# Editing a minibinder against a cupin domain-containing protein

The target was a cupin domain-containing protein from Actinomycetota.

Target sequence: MTTTARATQQHEDERVRVTRWDFEPGESTGRHVHEHDYVVVPVVDGRTSVITPDGTVTASELRAGESYARPAGGEHEVVNAGTSPLAFVEIELK

Starting binder: QSVEEELKEARKIARRVIDRTYEEAREELIKRGASEKEFKELEELKEALFNLVVSLIREILERRAKEAN

Predicted starting complex, target first:
């Protein structure tokens, strides 16, 4: 059983939703679908495992200051694969 | 709405996100009596990240506009 990371909604209106995610080691977002294109803003350096519905696990490294974008439509689960707390902010463009 | 008009609003959100994200880091610098150089470095990182986030949002908006046309 994977413990769920904390999601904090920082802002939402008709155009944008902003969510901060905080993970202790091993915590997970749970499986979810991104309905909107989004930008990721890592808060600290860390490592993630991204798990897709077919069970594929892809490792990634996040670095504070190195933001990136992803298209809408992905379904996945994100896990803190590191040994320290991890955090990032997602800016969804509705 | 044009990409430029939508981006205008998105820049406001990006500014808020970046400032909020680094607020705790700035407060920590204040608490430990950090040097003027450390504060300057933090502000430079915030500006670089703000510009990057805005550029990423612009890319998304421009892609959507091309797909709509």
């Amino acid at each position: 059983m994977t413990t769920t990371a904390r999601a904090t909604q920082q802002h939402e209106d008709e155009r944008v939703r902003v969510t901060r995610w905080d993970f202790e080691p091993g915590e997970s977002t749970g499986r979810h679908v991104h309905e909107h294109d989004y930008v990721v803003v890592p808060v600290v350096d860390g490592r993630t495992s991204v798990i897709t519905p077919d069970g594929t696990v892809t490792a990634s490294e996040l670095r504070a200051g190195e933001s990136y974008a992803r298209p809408a439509g992905g379904e996945h689960e994100v896990v803190n694969a590191g040994t320290s707390p991890l955090a990032f902010v997602e800016i969804e463009l509705k | 709405q044009s990409v430029e008009e939508e981006l205008k609003e998105a820049r406001k959100i990006a500014r808020r996100v970046i400032d909020r994200t680094y607020e705790e880091a700035r407060e920590e610098l204040i608490k430990r009596g950090a040097s003027e150089k450390e504060f300057k470095e933090l502000e430079e990182l915030k500006e670089a990240l703000f510009n990057l986030v805005v550029s990423l949002i612009r890319e998304i908006l421009e892609r959507r506009a091309k797909e709509a046309n």

All structures and changes in binding described here were computed predictions, not measurements.

## T21I

Incorporating T21I was predicted to boost affinity. In helix 1 of the binder, Thr21 had touched only the target's Val43. Isoleucine kept that contact and reached Val41 and Val89 on the target's strands, while binder Leu49 also gained a contact with Val41.

Both side chains are beta-branched, but isoleucine is larger and lacks the hydroxyl, which probably suited this valine-rich patch. The variant replaced the starting design as the baseline.

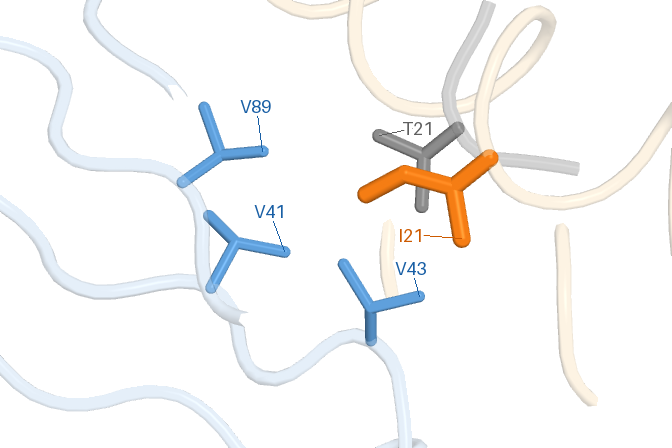
T21I, with the old side chain in gray, the new one in orange, and target residues Val41, Val43 and Val89 in blue. Only one of the repeated predictions is pictured each time, with dashes for its possible hydrogen bonds; some don't hold up in repeat predictions, and the text doesn't count them.

## I21M

Following I21M, the modelled complex was much less stable. Methionine still lay against the target's Val41 and Val43 but lost Val89. Being hydrophobic was apparently not enough: a flexible, unbranched chain may have filled this space less well than the stiffer isoleucine. The baseline kept Ile21.

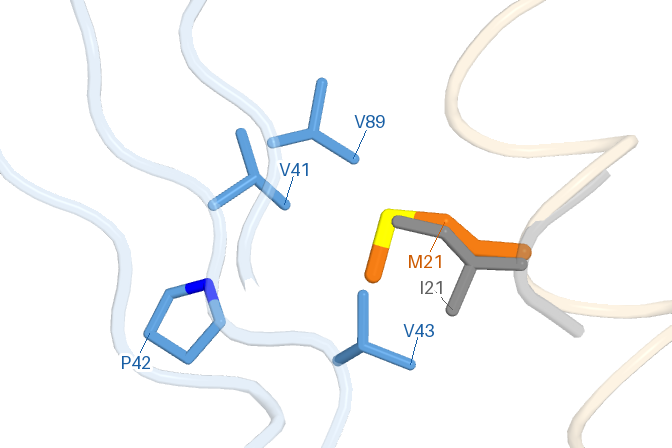
I21M beside target residues Val41, Pro42, Val43 and Val89.

## R20H

With R20H in place, the binder was predicted to fall far short of the baseline. The binder's Arg20, in helix 1, had rested against the target's Gln10, whereas the histidine variant could not be placed reliably on the target.

A short ring may be a poor substitute for arginine's long, charged chain, but the Gln10 contact alone did not explain so large a drop. Arginine stayed.

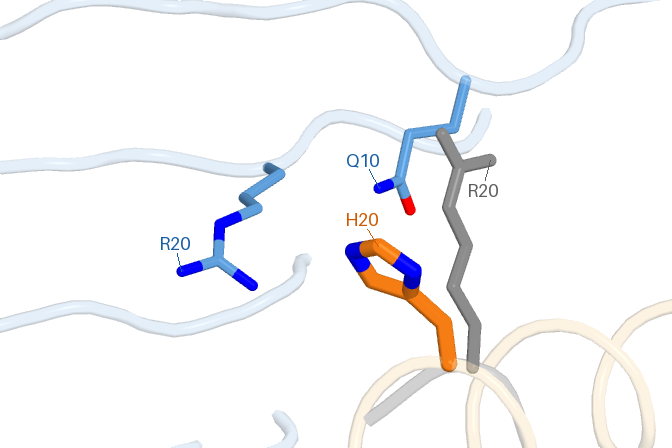
The binder's R20H edit, with Gln10 and Arg20 of the target.

## I21Y

I21Y left the binder's predicted hold on the target far looser than the baseline's. Isoleucine had fitted against the target's Val41, Val43 and Val89, and with tyrosine no dependable binding arrangement emerged. The large ring and its hydroxyl were probably hard to accommodate among the valines, and the edit was dropped.

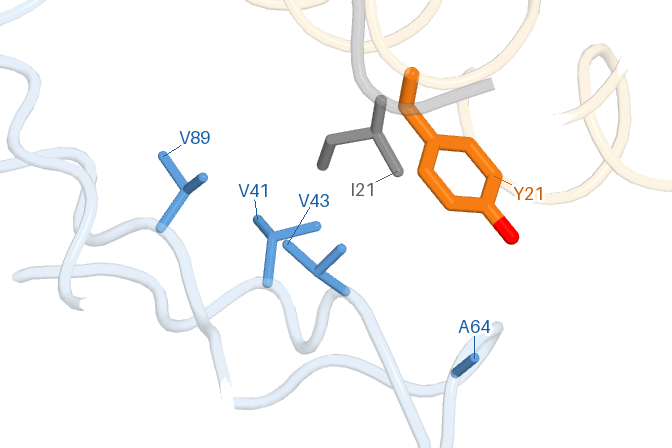
I21Y laid onto the baseline's pose, near target residues Val41, Val43, Ala64 and Val89.

## I57E

Introducing I57E sharply reduced the computed affinity. Ile57, in binder helix 2, had made a nonpolar contact with the target's Leu93, and the glutamate variant had no well-defined position on the target. A carboxylate pressed against leucine would give up water without gaining a polar partner, which was the likely cost. Ile57 was retained.

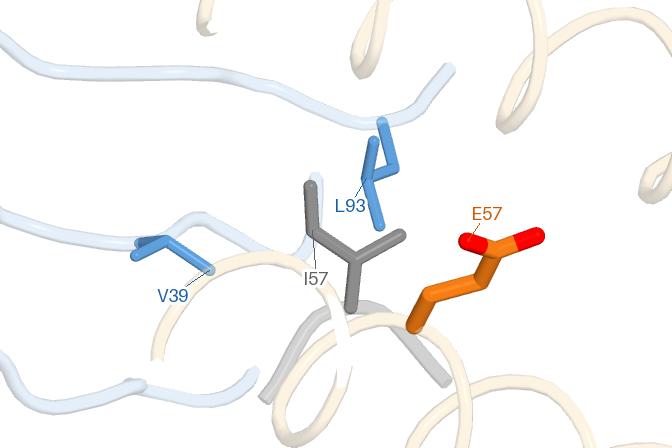
I57E superimposed on the baseline's pose, with target residues Val39 and Leu93.

## E6D and I13N

After E6D and I13N together, the complex was predicted to be far less stable. In binder helix 1, Glu6 had formed a salt bridge with the target's Arg15, and Ile13 had leaned on its His11 and Val16. The variant's placement was too uncertain to give new contacts.

Aspartate may have been too short for the salt bridge, or asparagine too polar for its surroundings. Neither edit was tested alone, and neither was kept.

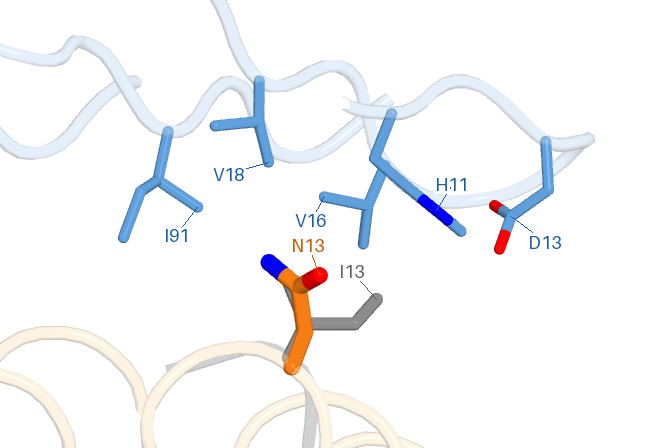
I13N laid onto the baseline's pose, among target residues His11, Asp13, Val16, Val18 and Ile91.

## I13V and N69Q

Carrying I13V and N69Q, the binder was predicted to outbind the baseline. Val13 still touched the target's His11 but gave up isoleucine's contact with Val16, and binder Leu49 lost the target's Val41. Position 69, at the binder's C-terminus, had no consistent target contact before or after.

These contacts did not explain the gain. The interface location made I13V the more plausible cause, but no variant separated the edits. Both entered the baseline.

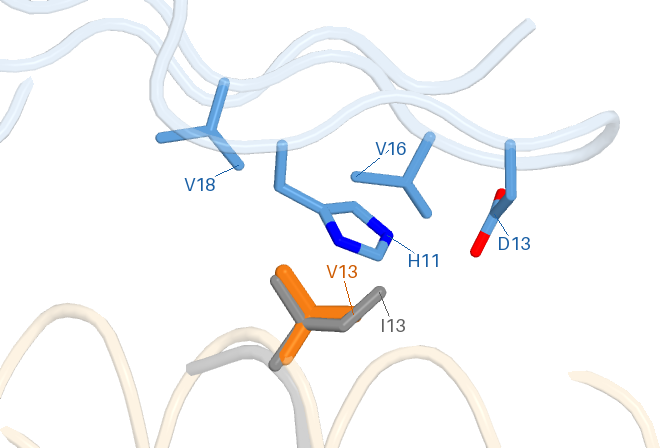
I13V with target residues His11, Asp13, Val16 and Val18.

## V17L

V17L made the modelled grip on the target much looser. Val17, in binder helix 1, had sat against the target's strand residues Val18, Val89 and Ile91. Leucine touched His11 and Val18 instead, and the binder shifted.

Binder Tyr22 now met the target's Val41 and Gly65 and hydrogen-bonded to the Gly65 backbone, but binder Arg20, Ile21 and Leu49 lost Gln10, Val43 and Gly65, respectively. A slightly longer side chain seemed enough to unseat the helix, so Val17 stayed.

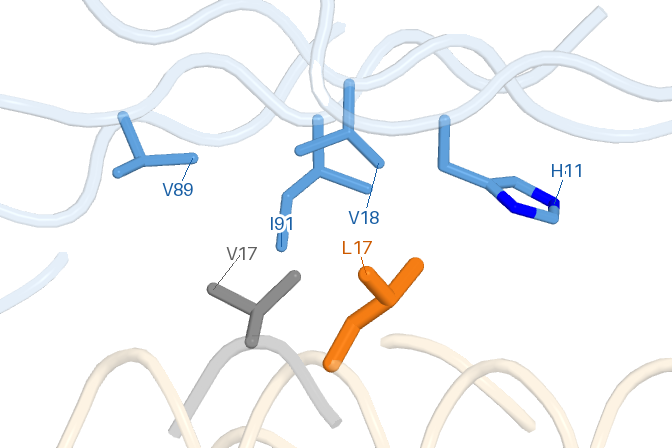
V17L next to target residues His11, Val18, Val89 and Ile91.

## R16H

Incorporating R16H was expected to reduce affinity greatly. Arg16, in binder helix 1, had hydrogen-bonded to the target's His11, while histidine made no lasting contact. Binder Leu49 also lost the target's Glu66. The shorter side chain probably could not span the gap to His11, and the baseline kept arginine.

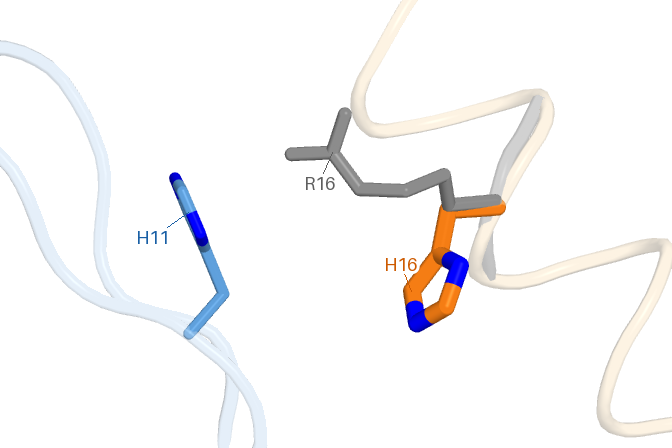
R16H and the target's His11.

## V13W

Following V13W, the computed stability of the complex fell steeply. Where valine had touched only the target's His11, tryptophan also reached Val16 and Val18. The binder moved, gaining a salt bridge from its Glu6 to the target's Arg15, plus contacts from its Tyr22 to Val41 and the Gly65 backbone.

However, binder Val17 came away from Val89 and Ile91, and binder Arg20 from Gln10. The bulky ring apparently gained its contacts at the expense of more valuable packing. Val13 remained.

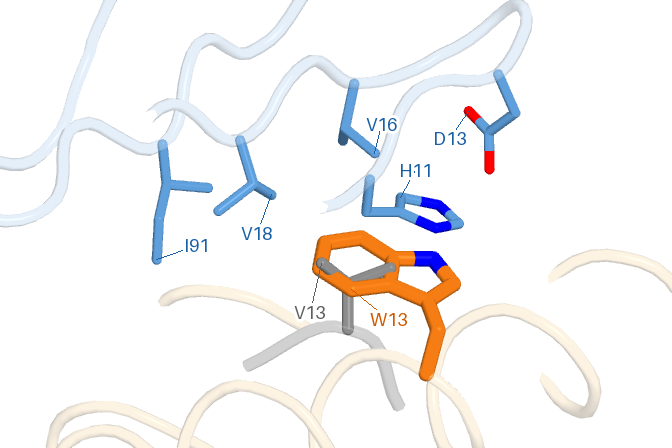
V13W among target residues His11, Asp13, Val16, Val18 and Ile91.

## R16F and L52V

With R16F and L52V in place, the binder was predicted to underperform the baseline. Phe16 lay against the target's Gln10 and His11 but could not make arginine's hydrogen bond. In helix 2, Leu52 had covered the target's Glu66 and Ser67, whereas valine only grazed Ser67.

Binder Val13, Leu45 and Leu49 also lost His11, Gly65 and Glu66, respectively. The missing hydrogen bond, the thinner packing on this target loop, or both could have been responsible. Neither edit was carried forward.

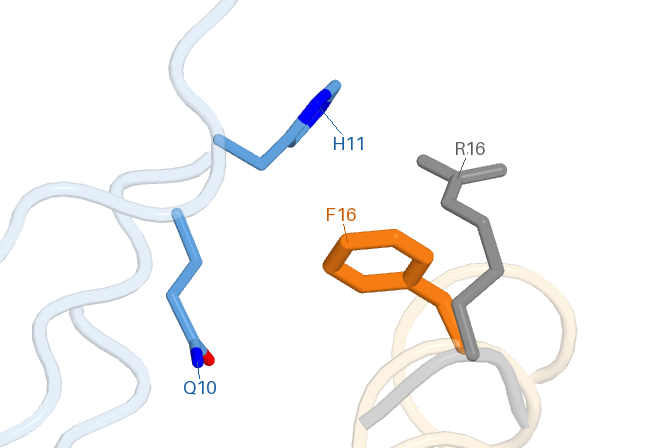
R16F with target residues Gln10 and His11.

## E9W and I57L

E9W and I57L left the predicted hold about as it was. In helix 1, Trp9 rested against the target's Arg15, as glutamate had. Leu57 kept the target's Leu93 and added Val39, while binder Leu61 also reached Leu93.

Unlike glutamate, another aliphatic residue seemed acceptable at position 57, although opposing effects of the two edits could have cancelled. The extra contacts brought no clear benefit, and the baseline was unchanged.

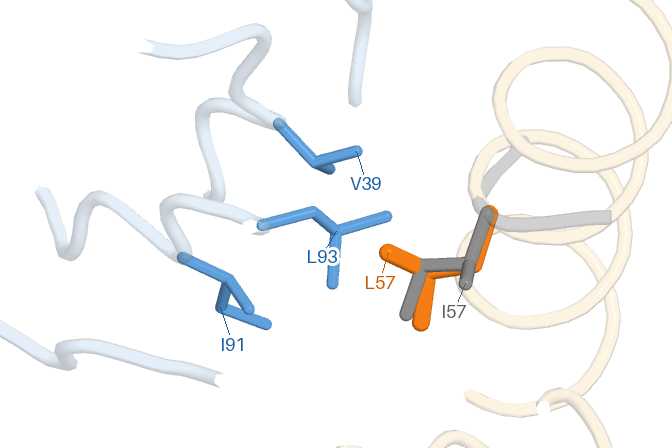
I57L beside target residues Val39, Ile91 and Leu93.

## I21Y on the Val13 and Gln69 background

Adding I21Y to the updated baseline cut the predicted affinity severely. Isoleucine's fit against the target's Val41, Val43 and Val89 again gave way to a complex that could not be modelled with confidence. The smaller residue at binder position 13 had apparently done nothing to make room for tyrosine, so Ile21 stayed.

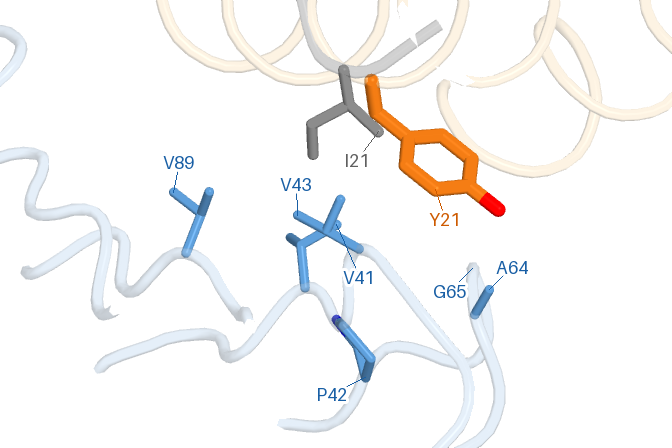
I21Y with target residues Val41, Pro42, Val43, Ala64, Gly65 and Val89.

## E24V

After E24V, the complex was computed to be much less stable. Glu24, in binder helix 1, had formed a salt bridge with the target's Arg20, and the valine variant found no convincing binding position. Valine has neither the charge nor the reach for that pairing, which suggested that the salt bridge helped anchor the helix. Glu24 was kept.

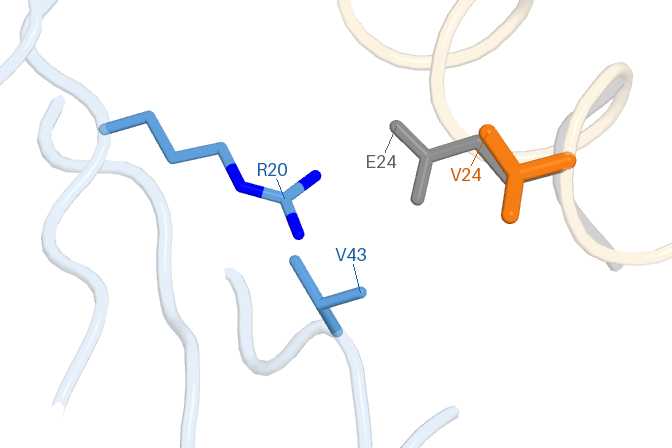
E24V overlaid on the baseline's pose, with the target's Arg20 and Val43.

## V17M

With V17M, the binder fell well below the baseline in predicted binding. Like leucine, methionine touched the target's His11 and Val18, lost Val89 and Ile91, and shifted the binder.

Binder Tyr22 again met Val41 and Gly65, while binder Arg20, Ile21 and Leu45 lost Gln10, Val43 and Gly65, respectively. That even a flexible chain did this suggested little room for anything longer than valine, which remained in the baseline.

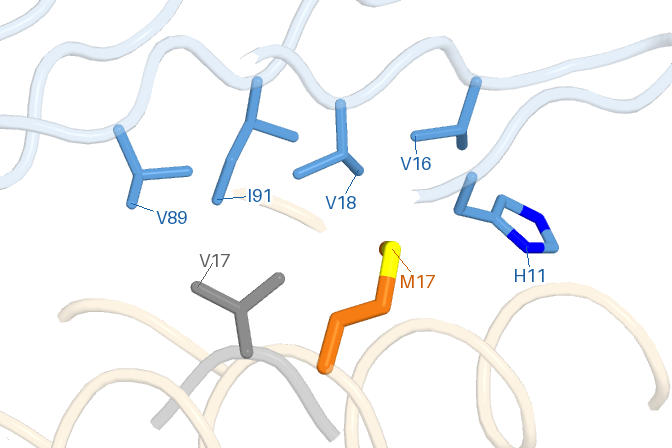
V17M among target residues His11, Val16, Val18, Val89 and Ile91.

## V17E

V17E greatly loosened the binder's expected hold. No trustworthy arrangement replaced valine's packing against the target's Val18, Val89 and Ile91. Glutamate probably combined the excess length seen with leucine and methionine with the cost of burying a charge on a nonpolar surface. The edit was discarded.

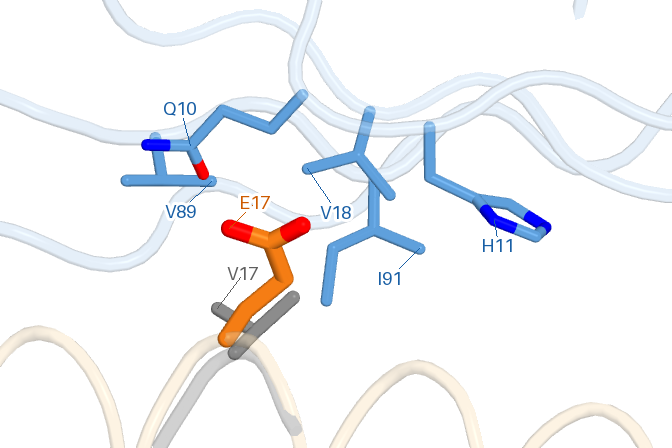
V17E laid onto the baseline's pose, near target residues Gln10, His11, Val18, Val89 and Ile91.

## L49H

Incorporating L49H raised the predicted affinity. Leu49, in binder helix 2, had lain against Gly65 and Glu66 in a target loop. Histidine touched Val41 and Gly65 and formed hydrogen bonds to the Gly65 backbone and to Ser67. Binder Val53 and Ile60 gained Val41 and Ala69, respectively, while Val13 lost His11.

Histidine probably suited this spot because its ring could pack while its nitrogens engaged polar groups, something leucine cannot do. This variant became the baseline.

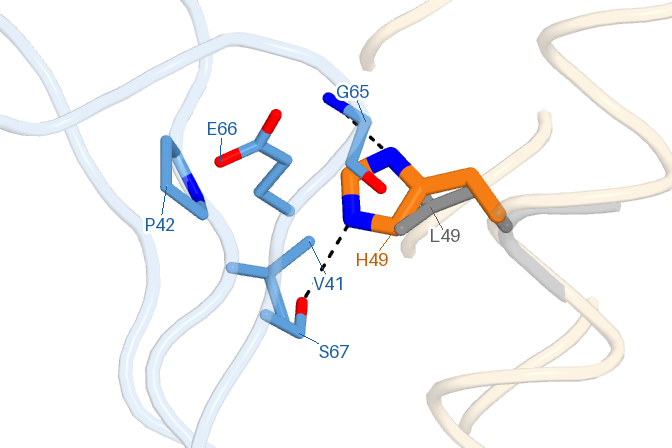
L49H with target residues Val41, Pro42, Gly65, Glu66 and Ser67.

## Q1L

Following Q1L, the modelled complex was about equally stable. Gln1, at the binder's N-terminus, had no persistent target contact, and leucine only brushed the target's Arg15. Binder Glu9 lost Arg15 and His49 lost Val41 without an evident net cost. The terminus seemed to contribute little, and the baseline kept Gln1.

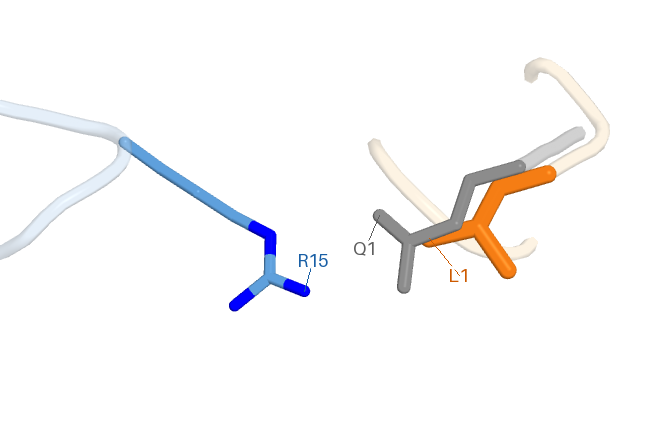
Q1L near the target's Arg15.

## R20S and I21L

With R20S and I21L in place, the binder was predicted to bind less well than the baseline. Ser20 lost arginine's contact with the target's Gln10, and Leu21 kept Val43 but not Val41 or Val89. In helix 2, His49 and Val53 both lost Val41, and His49 no longer hydrogen-bonded to the Gly65 backbone.

The result was consistent with a preference for isoleucine's shape at position 21, but serine's share could not be separated out. Neither edit was kept.

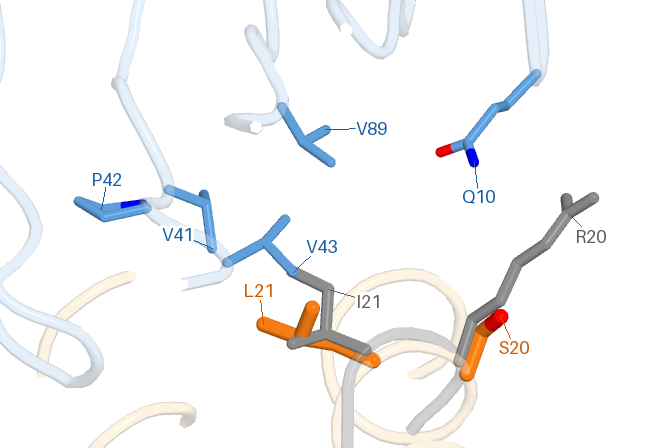
R20S and I21L with target residues Gln10, Val41, Pro42, Val43 and Val89.

## The final design: I13V, T21I, L49H and N69Q

The best design was the baseline established by L49H. It was predicted to bind far better than the start, with a confidently modelled interface.

Final binder: QSVEEELKEARKVARRVIDRIYEEAREELIKRGASEKEFKELEELKEAHFNLVVSLIREILERRAKEAQ

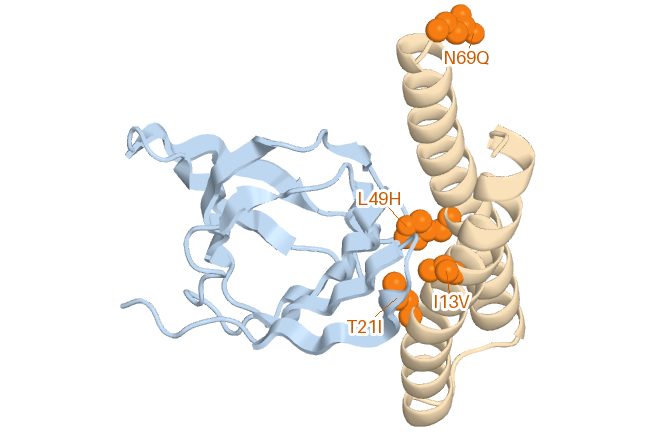
The whole final complex, with the target in pale blue, the binder in pale orange, and side chains that differ from the start as orange spheres.

## What this target wants from a binder

On binder helix 1, the predictions favored compact, beta-branched hydrophobic residues: Val17 against the target's Val18, Val89 and Ile91, and Ile21 against its Val41, Val43 and Val89. A small aliphatic residue also suited position 13, where valine touched the target's Val16 in the final model. Around this core, they favored long, charged side chains, with binder Arg16 near His11, binder Arg20 against Gln10, and binder Glu24 paired with the target's own Arg20.

On helix 2, they favored histidine at position 49, where it could both pack and hydrogen-bond to the target loop at Gly65 and Ser67. Binder Leu45, Leu52, Val53, Leu56, Ile57 and Ile60 supplied an aliphatic face stretching from that loop to the target's Leu93. Binder Arg64 formed a salt bridge with Asp37 and hydrogen-bonded to the backbone of Leu93 and Lys94. Most of these positions were never edited, so their roles rested on modelled contacts alone.

The predictions argued against longer side chains at binder position 17, tryptophan at 13, methionine or tyrosine at 21, negative charge at 17 or 57, histidine at 16 or 20, and removal of the salt bridge at 24. Extra contacts did not pay off when they came with a shift that pulled position 17 away from the target's Val89 and Ile91.